# Side-chain replacements in an antibody Fv directed at gp16

The target was Mu-like prophage protein gp16 from Bacillota, or possibly one domain of it. The site was a largely helical surface where acidic side chains bordered a hydrophobic patch.

Target sequence: MKISYDQIKKIFALAREAGLDNEVLHELVTAVTGSESIKALTKRQGIRVIDRLNQILGHTTTADRATGKQVWQINKLAEELGWKDNPRRLRGFLENRQGVSHPRYLKFSQASDVIEALKAMKKRMQREAAGSGKTP

Starting Fv: VH: EVQLVESGAEVKKPGSSVKVSCKASGYDIFNTPVHWVRQAPGQGLEWMGGILPILDATYYAQKFQGRVTITADESTSTAYMELSSLRSEDTAVYYCARRVNSKNIESGVWGQGTTVTVSS VL: QSALTQPASVSGSLGQSVTISCTGTSSYDIRNGRVSWYQQHPGKAPNLMIYESNRPSGVSNRFSGSKSGNTASLTISGLQAEDEADYYCSSSVNLRLWVFGGGTKLTVL

Structure prediction before any mutation:
């Protein structure tokens, strides 16, 4: 059975979400299926490509790597701390505390530690605002 | 503000090895290829190979197969190129580069270059 | 031998136009590849001027690129002194190969 139009659309949408350009997507398709043509895939091959893309995007664990949820949560906490307009602030925090340049490069335990540190910083910020009589 | 920053210049003896580093900032090294290109004095640009960490894939130009090893440390956002059994003709500037792609013409970035001198 | 053939040098007068050619060889057919053009001043890393026929932001519209058959062309109109540099074409179809021309020295008279 041939790959469906819905599978093709999903492959490109997932690749876009993962930040893969066309060259990288075609290498992934070739590595997974042996075919360089997405349109020439079978329905089963389309499932395999989608599964690999989902694994890249959102699997909750490899043995040692931060999960997609942890990475999302780190970015969300940084935004809540007011770092959205200064992306170097989060980078500096990660480099100083964990020796990595981006949340995606954290191990699972490192990401957990970063999340707790950022939560504590946010809670301190809220406590200081309330203690001074100023709203946050 | 995508940047590639390479390690400092090196002076090496024939028969030794050199390992050049390339630290990436402002993007995700995991899903984007890093390429290595060299340029001997007064000569043109020569592709050596590249790495794509998300696929555990390395690519080598046939001329360098067996002498070059390209690796990446995703946790430090750093790629490495090691060239072994150095000869005087390996004297060159070594660039790491992110090749431009059809989705973002602004994405092409080159390191500042690392001068490697091989002399007795 | 380079996989792509460029003239070793070209020259033109201030205000004129020049065209630098880049032709595929028996080892690399340029027709199926994505062609890029790089400008390199002495002591500097290469700088992307053209990807296919598109210019990055900050590159003058005096620079244009085209491809016909097995030959790509970079055209620089209204030549200025700062255009004097080495120019390289490059091509790729996938991650397993990236080829360069031998380079062209442009002299502005």
């Amino acid at each position: 059975m041939k790959i469906s139009y819905d599978q093709i659309k999903k492959i490109f949408a997932l690749a876009r979400e993962a930040g893969l350009d066309n060259e990288v997507l075609h290498e992934l398709v070739t590595a997974v299926t042996g075919s360089e043509s997405i349109k020439a895939l079978t329905k089963r091959q389309g499932i395999r490509v989608i599964d690999r893309l989902n694994q890249i995007l959102g699997h909750t664990t490899t043995a040692d790597r931060a999960t997609g949820k942890q990475v999302w949560q780190i970015n969300k906490l940084a935004e809540e701390l007011g770092w959205k307009d200064n992306p170097r602030r989060l980078r500096g925090f990660l480099e100083n505390r964990q020796g990595v340049s981006h949340p995606r490069y954290l191990k699972f335990s490192q990401a957990s530690d970063v999340i707790e540190a950022l939560k504590a910083m946010k809670k301190r910020m809220q406590r200081e605002a309330a203690g001074s009589g100023k709203t946050p | 503000e995508v940047q590639l920053v390479e390690s400092g210049a090196e002076v090496k003896k024939p028969g030794s090895s050199v390992k050049v580093s390339c630290k990436a900032s402002g993007y995700d090294i995991f899903n984007t290829p890093v390429h290595w290109v060299r340029q001997a004095p007064g000569q043109g640009l020569e592709w050596m190979g590249g790495i794509l960490p998300i696929l555990d894939a390395t690519y080598y130009a046939q001329k360098f197969q067996g002498r070059v090893t390209i690796t990446a440390d995703e946790s430090t956002s750093t790629a490495y190129m090691e060239l072994s059994s150095l000869r005087s003709e390996d004297t060159a500037v070594y660039y790491c580069a992110r090749r431009v792609n059809s989705k973002n013409i602004e994405s092409g970035v080159w390191g500042q270059g690392t001068t490697v001198t091989v002399s007795s | 031998q380079s996989a792509l053939t460029q003239p070793a040098s070209v020259s033109g007068s201030l205000g004129q136009s020049v065209t630098i050619s880049c032709t595929g060889t028996s080892s690399y057919d340029i027709r199926n590849g994505r062609v890029s053009w790089y400008q390199q001043h002495p002591g500097k890393a290469p700088n992307l001027m053209i990807y296919e026929s598109n210019r990055p932001s900050g590159v003058s519209n005096r620079f244009s690129g085209s491809k016909s058959g097995n030959t790509a062309s970079l055209t620089i109109s209204g030549l200025q002194a700062e255009d004097e540099a080495d120019y390289y074409c490059s091509s790729s179809v996938n991650l397993r190969l990236w080829v360069f021309g031998g380079g062209t020295k442009l002299t502005v008279l």

Nothing was measured at the bench; all structures and outcomes were computed. Binder residues are marked heavy or light and numbered sequentially along each chain, and unmarked residues belong to the target. Each round began from the incumbent, the best design up to that point.

## Round 1: heavy Asp28 to Tyr, heavy Phe30 to Leu

In CDR-H1, heavy Asp28 formed a salt bridge with target Arg104 and a hydrogen bond to Tyr105, while heavy Phe30 lay against Arg104. Bearing both replacements, the binder was predicted to bind about as strongly, and the incumbent stayed. In a shifted pose, heavy Tyr28 met Trp72 and hydrogen-bonded to the backbone of Gly68 and Lys69, perhaps offsetting the lost contacts. Heavy Leu30 had no consistent partner.

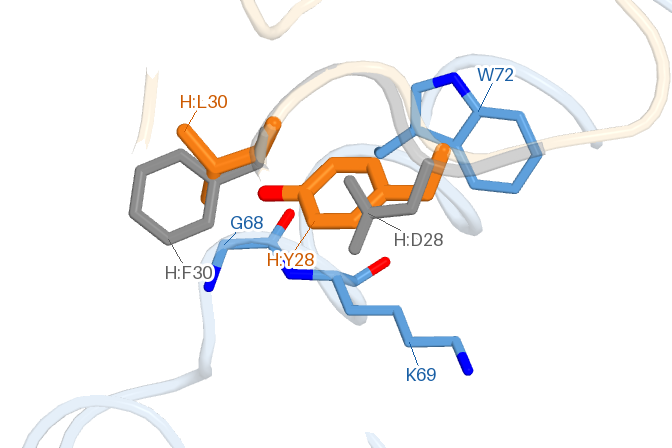
Heavy Asp28 to Tyr and Phe30 to Leu, with old side chains in gray, new ones in orange, and target Gly68, Lys69 and Trp72 in blue. Here and below, any dashes link polar atoms that lie close in one sampled model; some don't hold up in repeat predictions, and the text doesn't count them.

## Round 2: heavy Leu52 to Arg

Heavy Leu52, in CDR-H2, rested on target Val24. The computed binding call for arginine was a large loss, and it was dropped. No reliable pose emerged, possibly because a long, charged side chain suited this hydrophobic spot poorly.

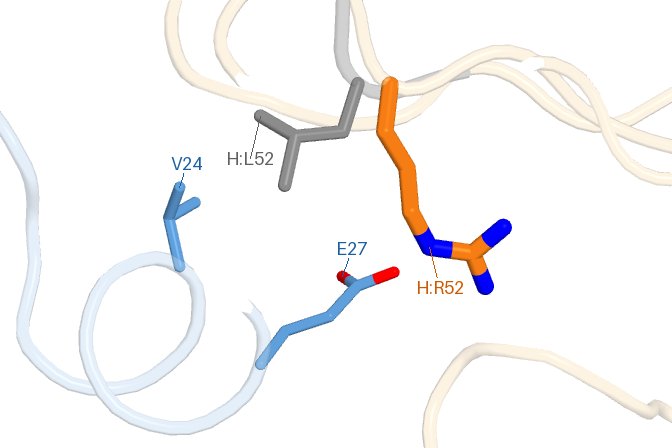
Heavy Leu52 to Arg beside target Val24 and Glu27.

## Round 3: light Val93 to Leu

Light Val93, in CDR-L3, only grazed target Glu23. Leucine was expected to leave the strength of the complex about unchanged and was not kept. It made no lasting contact, suggesting a peripheral position.

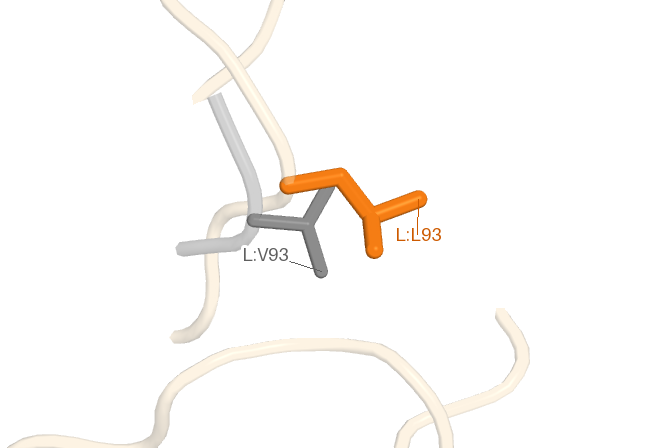
Light Val93 to Leu, with no target residue near enough to draw.

## Round 4: heavy Asp28 to Trp, heavy Phe30 to Met

Heavy Asp28 and Phe30 still engaged target Arg104, the aspartate also reaching Tyr105. With this pair replaced, predicted binding was about the same, and the incumbent stood. The pose moved: heavy Trp28 lay against Lys69 and Trp72, heavy Met30 lacked a partner, and light Arg34 gained a salt bridge to Glu23. The original Arg104 contacts thus appeared exchangeable.

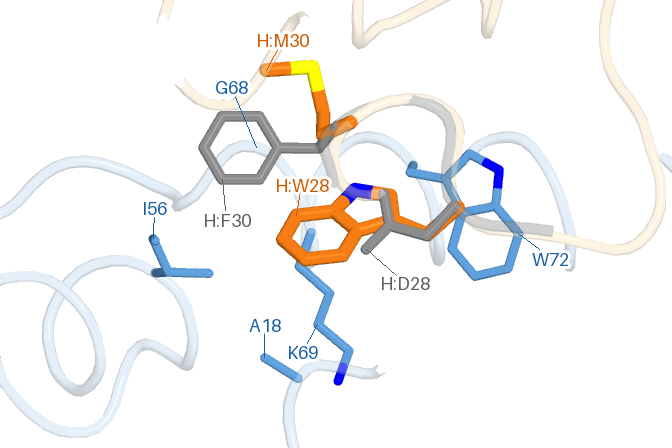
Heavy Asp28 to Trp and Phe30 to Met, with target Ala18, Ile56, Gly68, Lys69 and Trp72.

## Round 5: heavy Phe30 to Tyr, light Leu95 to Ile

Heavy Phe30 touched target Arg104, and light Leu95 sat against Glu23 and Glu27. The modelled binding call was a gain, making this variant the incumbent. Heavy Tyr30 brushed Thr60, while light Ile95 kept both glutamates and added Val24. The branched side chain may have fitted the helix better, but neither replacement was tested alone.

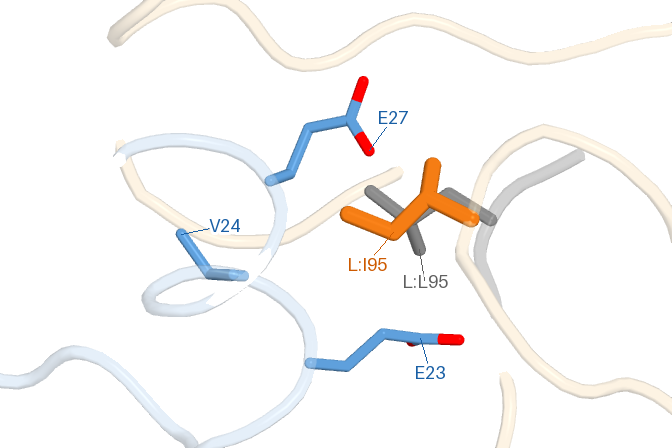
Light Leu95 to Ile against target Glu23, Val24 and Glu27.

## Round 6: heavy Ile54 to Pro, Asp56 to Gln and Tyr59 to Lys, light Ile95 to Tyr

Heavy Ile54 contacted target Ile56, heavy Asp56 had no regular partner, and heavy Tyr59 lay against Glu27 and hydrogen-bonded to it. Light Ile95 covered Glu23, Val24 and Glu27. The set was expected to weaken the complex greatly and was discarded. The binder could not be placed with confidence. Proline may have distorted the loop, or tyrosine crowded the helix, but the effects were inseparable.

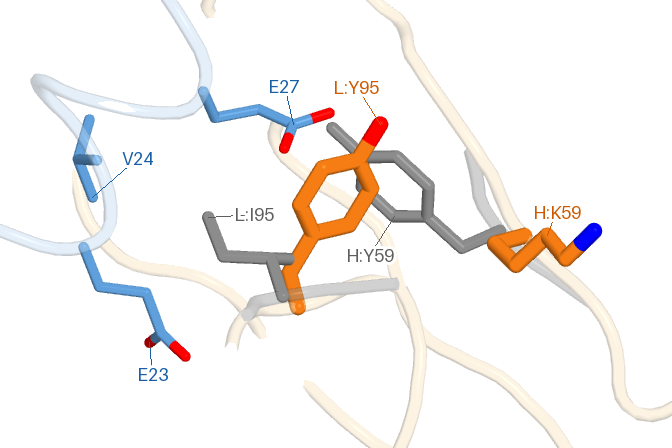
Light Ile95 to Tyr and heavy Tyr59 to Lys, overlaid on the earlier pose with target Glu23, Val24 and Glu27.

## Round 7: light Ile95 to Val

Light Ile95 spanned target Glu23, Val24 and Glu27. Bearing valine, the binder was predicted to bind more strongly and became the incumbent. As the pose shifted, light Val95 gave up Val24, kept both glutamates and formed a backbone hydrogen bond to Glu23. Light Arg96 also settled against Glu27. The smaller side chain probably let the loop sit closer.

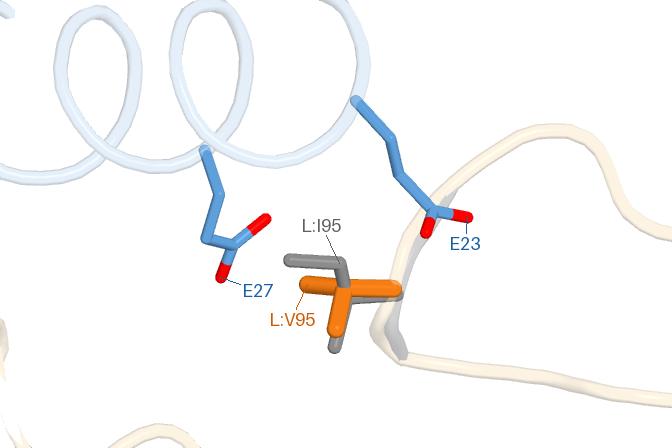
Light Ile95 to Val beside target Glu23 and Glu27.

## Round 8: heavy Asn101 to His, light Arg96 to Tyr

Heavy Asn101, in CDR-H3, hydrogen-bonded to target Asp21, and light Arg96 formed salt bridges with Glu27 and Glu36. The computed call was a large loss in binding, so neither replacement was kept. There was no dependable pose. Removing a positive charge from this acidic surface was a plausible cause, though histidine may also have contributed.

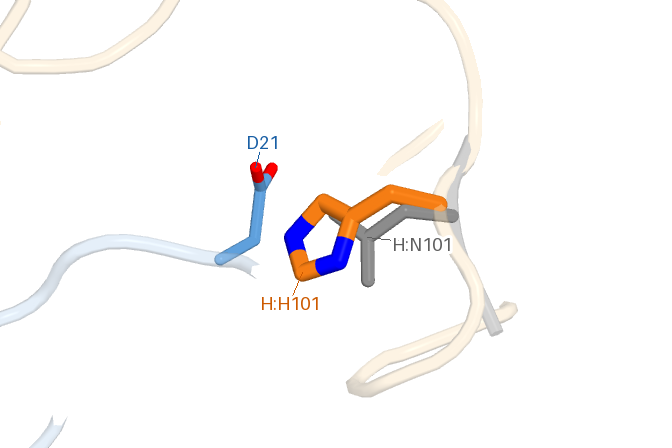
Heavy Asn101 to His, overlaid on the earlier pose with target Asp21.

## Round 9: heavy Asp28 to Glu, heavy Arg99 to Gly

Heavy Asp28 now only skimmed target His102, whereas heavy Arg99 formed a salt bridge with Glu23. The pair was expected to weaken the complex severely and was dropped. Neither new residue held a contact, the pose moved, and heavy Pro33 left Val24. Light Arg34 paired with Glu23, apparently without compensating. Since heavy position 28 had tolerated other changes, losing the arginine was the likelier cause.

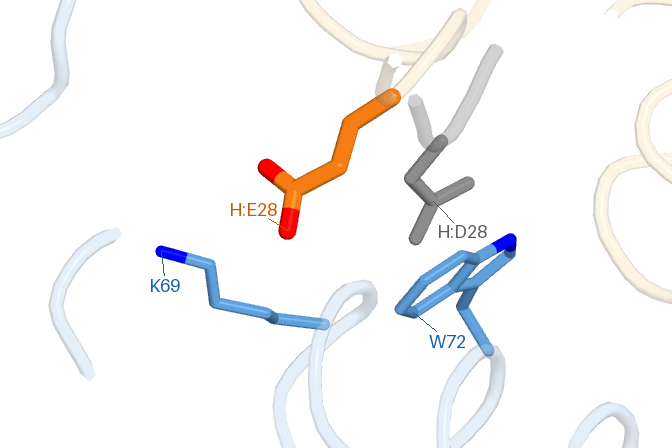
Heavy Asp28 to Glu, with target Lys69 and Trp72.

## Round 10: heavy Tyr30 to Phe, light Val95 to Ile

Heavy Tyr30 had no persistent contact, while light Val95 touched target Glu23 and Glu27. With these replacements, the binder was predicted to bind less strongly, and the incumbent remained. Heavy Phe30 also lacked a partner. In a shifted pose, light Ile95 regained Val24 but lost the backbone hydrogen bond to Glu23, consistent with round 7.

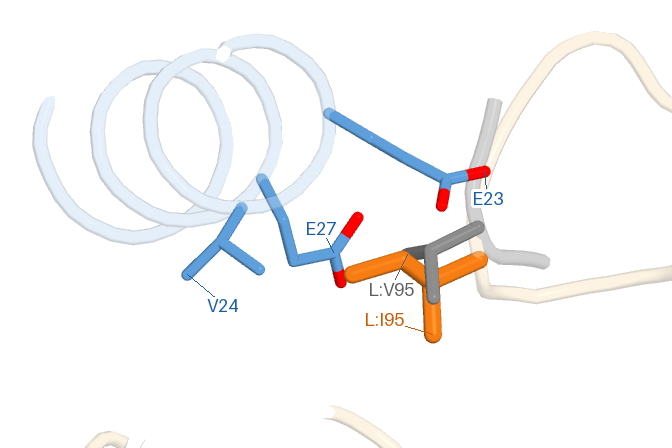
Light Val95 to Ile against target Glu23, Val24 and Glu27.

## Round 11: heavy Leu52 to Ile

Heavy Leu52 lay across target Val24 and Glu27. The modelled binding call was a loss, so leucine stayed. Isoleucine kept both contacts, but the pose moved, bringing heavy Ile54 onto Leu20 and costing heavy Asn101 its packing against Asp21. Branching nearer the backbone may have disturbed how the loops were seated.

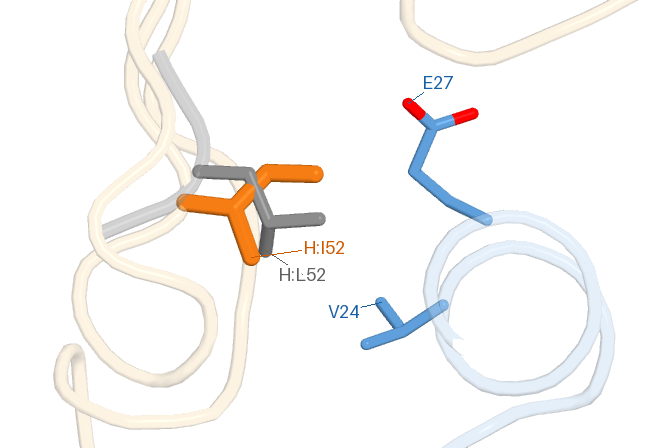
Heavy Leu52 to Ile beside target Val24 and Glu27.

## Round 12: heavy Tyr30 to Arg, heavy Lys103 to Asp

Heavy Tyr30 still lacked a partner, and heavy Lys103 just reached target Asn22. The pair was expected to strengthen the complex and was carried forward. In a new pose, heavy Arg30 grazed Ile56, while heavy Asp103 met Asp21 and hydrogen-bonded to the Asn22 backbone. That bond may have outweighed repulsion between the neighboring aspartates, although neither replacement was isolated.

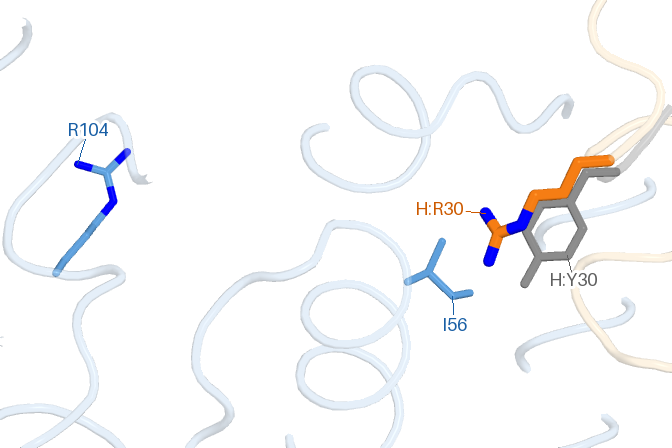
Heavy Tyr30 to Arg, with target Ile56 and Arg104.

## Round 13: heavy Asp28 to Thr, Arg30 to Tyr, Asn31 to Thr and Ile54 to Val

Heavy Asp28 had no stable contact, heavy Arg30 grazed target Ile56, and heavy Ile54 rested on it. Heavy Asn31 hydrogen-bonded to the backbone of Ala18 and Gly19. Bearing all four replacements, the binder was predicted to bind more strongly and became the incumbent.

Heavy Thr28 remained free, heavy Tyr30 lay against His59 and Thr60, and heavy Thr31 met Leu20. Heavy Val54 kept Ile56 and made a backbone hydrogen bond to Arg52. Heavy Glu74, in the framework, gained packing and a hydrogen bond with His59, while heavy Tyr59 lost its packing against Glu27. Broader coverage of the site may explain the joint gain.

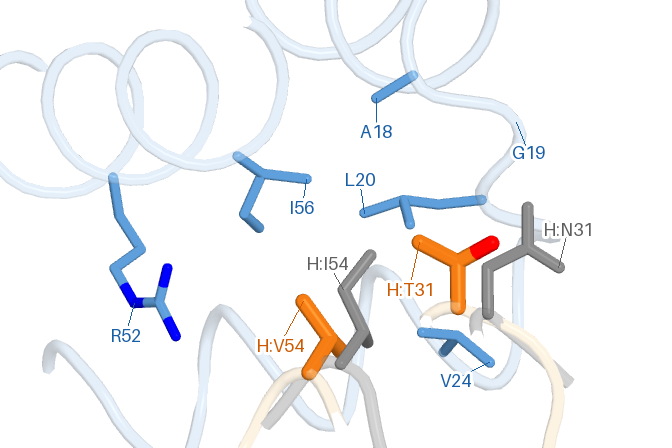
Heavy Asn31 to Thr and Ile54 to Val among target Ala18, Gly19, Leu20, Val24, Arg52 and Ile56.

## Round 14: heavy Val54 to Tyr, heavy Asp103 to Leu

Heavy Val54 engaged target Arg52 and Ile56, and heavy Asp103 engaged Asp21 and Asn22. The computed binding call was a large loss, and the incumbent stood. In a shifted pose, heavy Tyr54 touched Leu28 and Ile56, and heavy Leu103 touched Arg16, Gly19 and Asp21. Other contacts formed too, but the hydrogen bonds to Arg52, Asn22 and His59 disappeared, suggesting that added bulk displaced better-matched interactions.

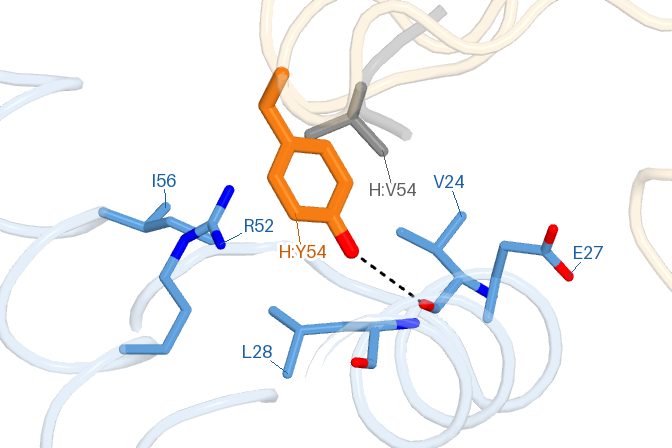
Heavy Val54 to Tyr among target Val24, Glu27, Leu28, Arg52 and Ile56.

## Round 15: heavy Leu55 to Lys, heavy Asn101 to Tyr

Heavy Leu55 sat against target Glu27 and Leu28, and heavy Asn101 hydrogen-bonded to Asp21. The pair was expected to weaken the complex greatly and was discarded. No trustworthy pose resulted. A charge beside Leu28, a bulky ring beside Asp21, or both could have been responsible.

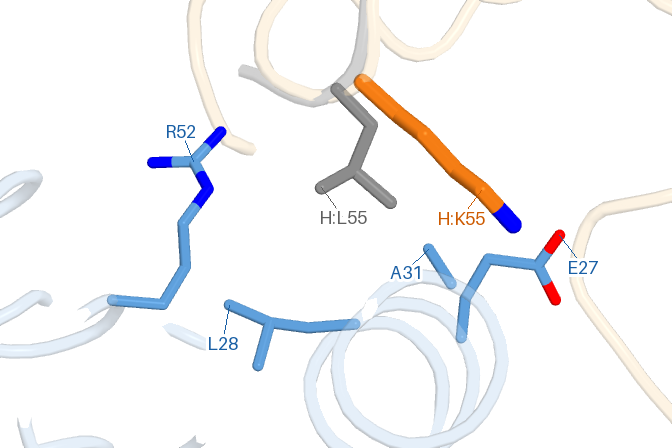
Heavy Leu55 to Lys, overlaid on the earlier pose with target Glu27, Leu28, Ala31 and Arg52.

## The final design and what the predictions favored

The round 13 design was best overall, with a confidently modelled interface and far better predicted binding than the start. It carried heavy Thr28, Tyr30, Thr31, Val54 and Asp103, plus light Val95.

Final Fv: VH: EVQLVESGAEVKKPGSSVKVSCKASGYTIYTTPVHWVRQAPGQGLEWMGGILPVLDATYYAQKFQGRVTITADESTSTAYMELSSLRSEDTAVYYCARRVNSDNIESGVWGQGTTVTVSS VL: QSALTQPASVSGSLGQSVTISCTGTSSYDIRNGRVSWYQQHPGKAPNLMIYESNRPSGVSNRFSGSKSGNTASLTISGLQAEDEADYYCSSSVNVRLWVFGGGTKLTVL

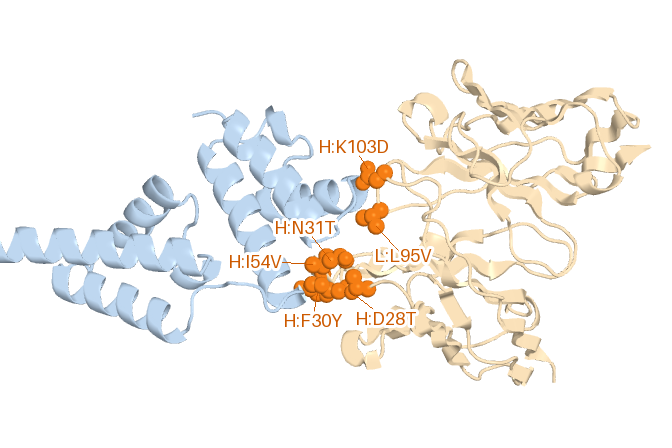
The final complex, with the target pale blue, the binder pale orange and side chains that differ from the start as orange spheres.

The predictions favored a compact hydrophobic center, with heavy Pro33 and Leu52 on target Val24, heavy Leu55 on Leu28, and heavy Val54 on Ile56. Around it, they favored charged and polar partners for the target's acids: heavy Arg99 for Glu23, light Arg96 for Glu27 and Glu36, heavy Tyr59 for Glu27, and heavy Asn101 for Asp21.

Single replacements supported valine over isoleucine at light 95, and leucine over isoleucine or arginine at heavy 52. Heavy Tyr30, Thr31, Val54 and Asp103 were favored only in combinations, while heavy 28 and light 93 seemed permissive. The predictions argued against putting charge in the hydrophobic center and, on evidence from combined replacements, against removing either arginine or placing rings at heavy 54, heavy 101 or light 95.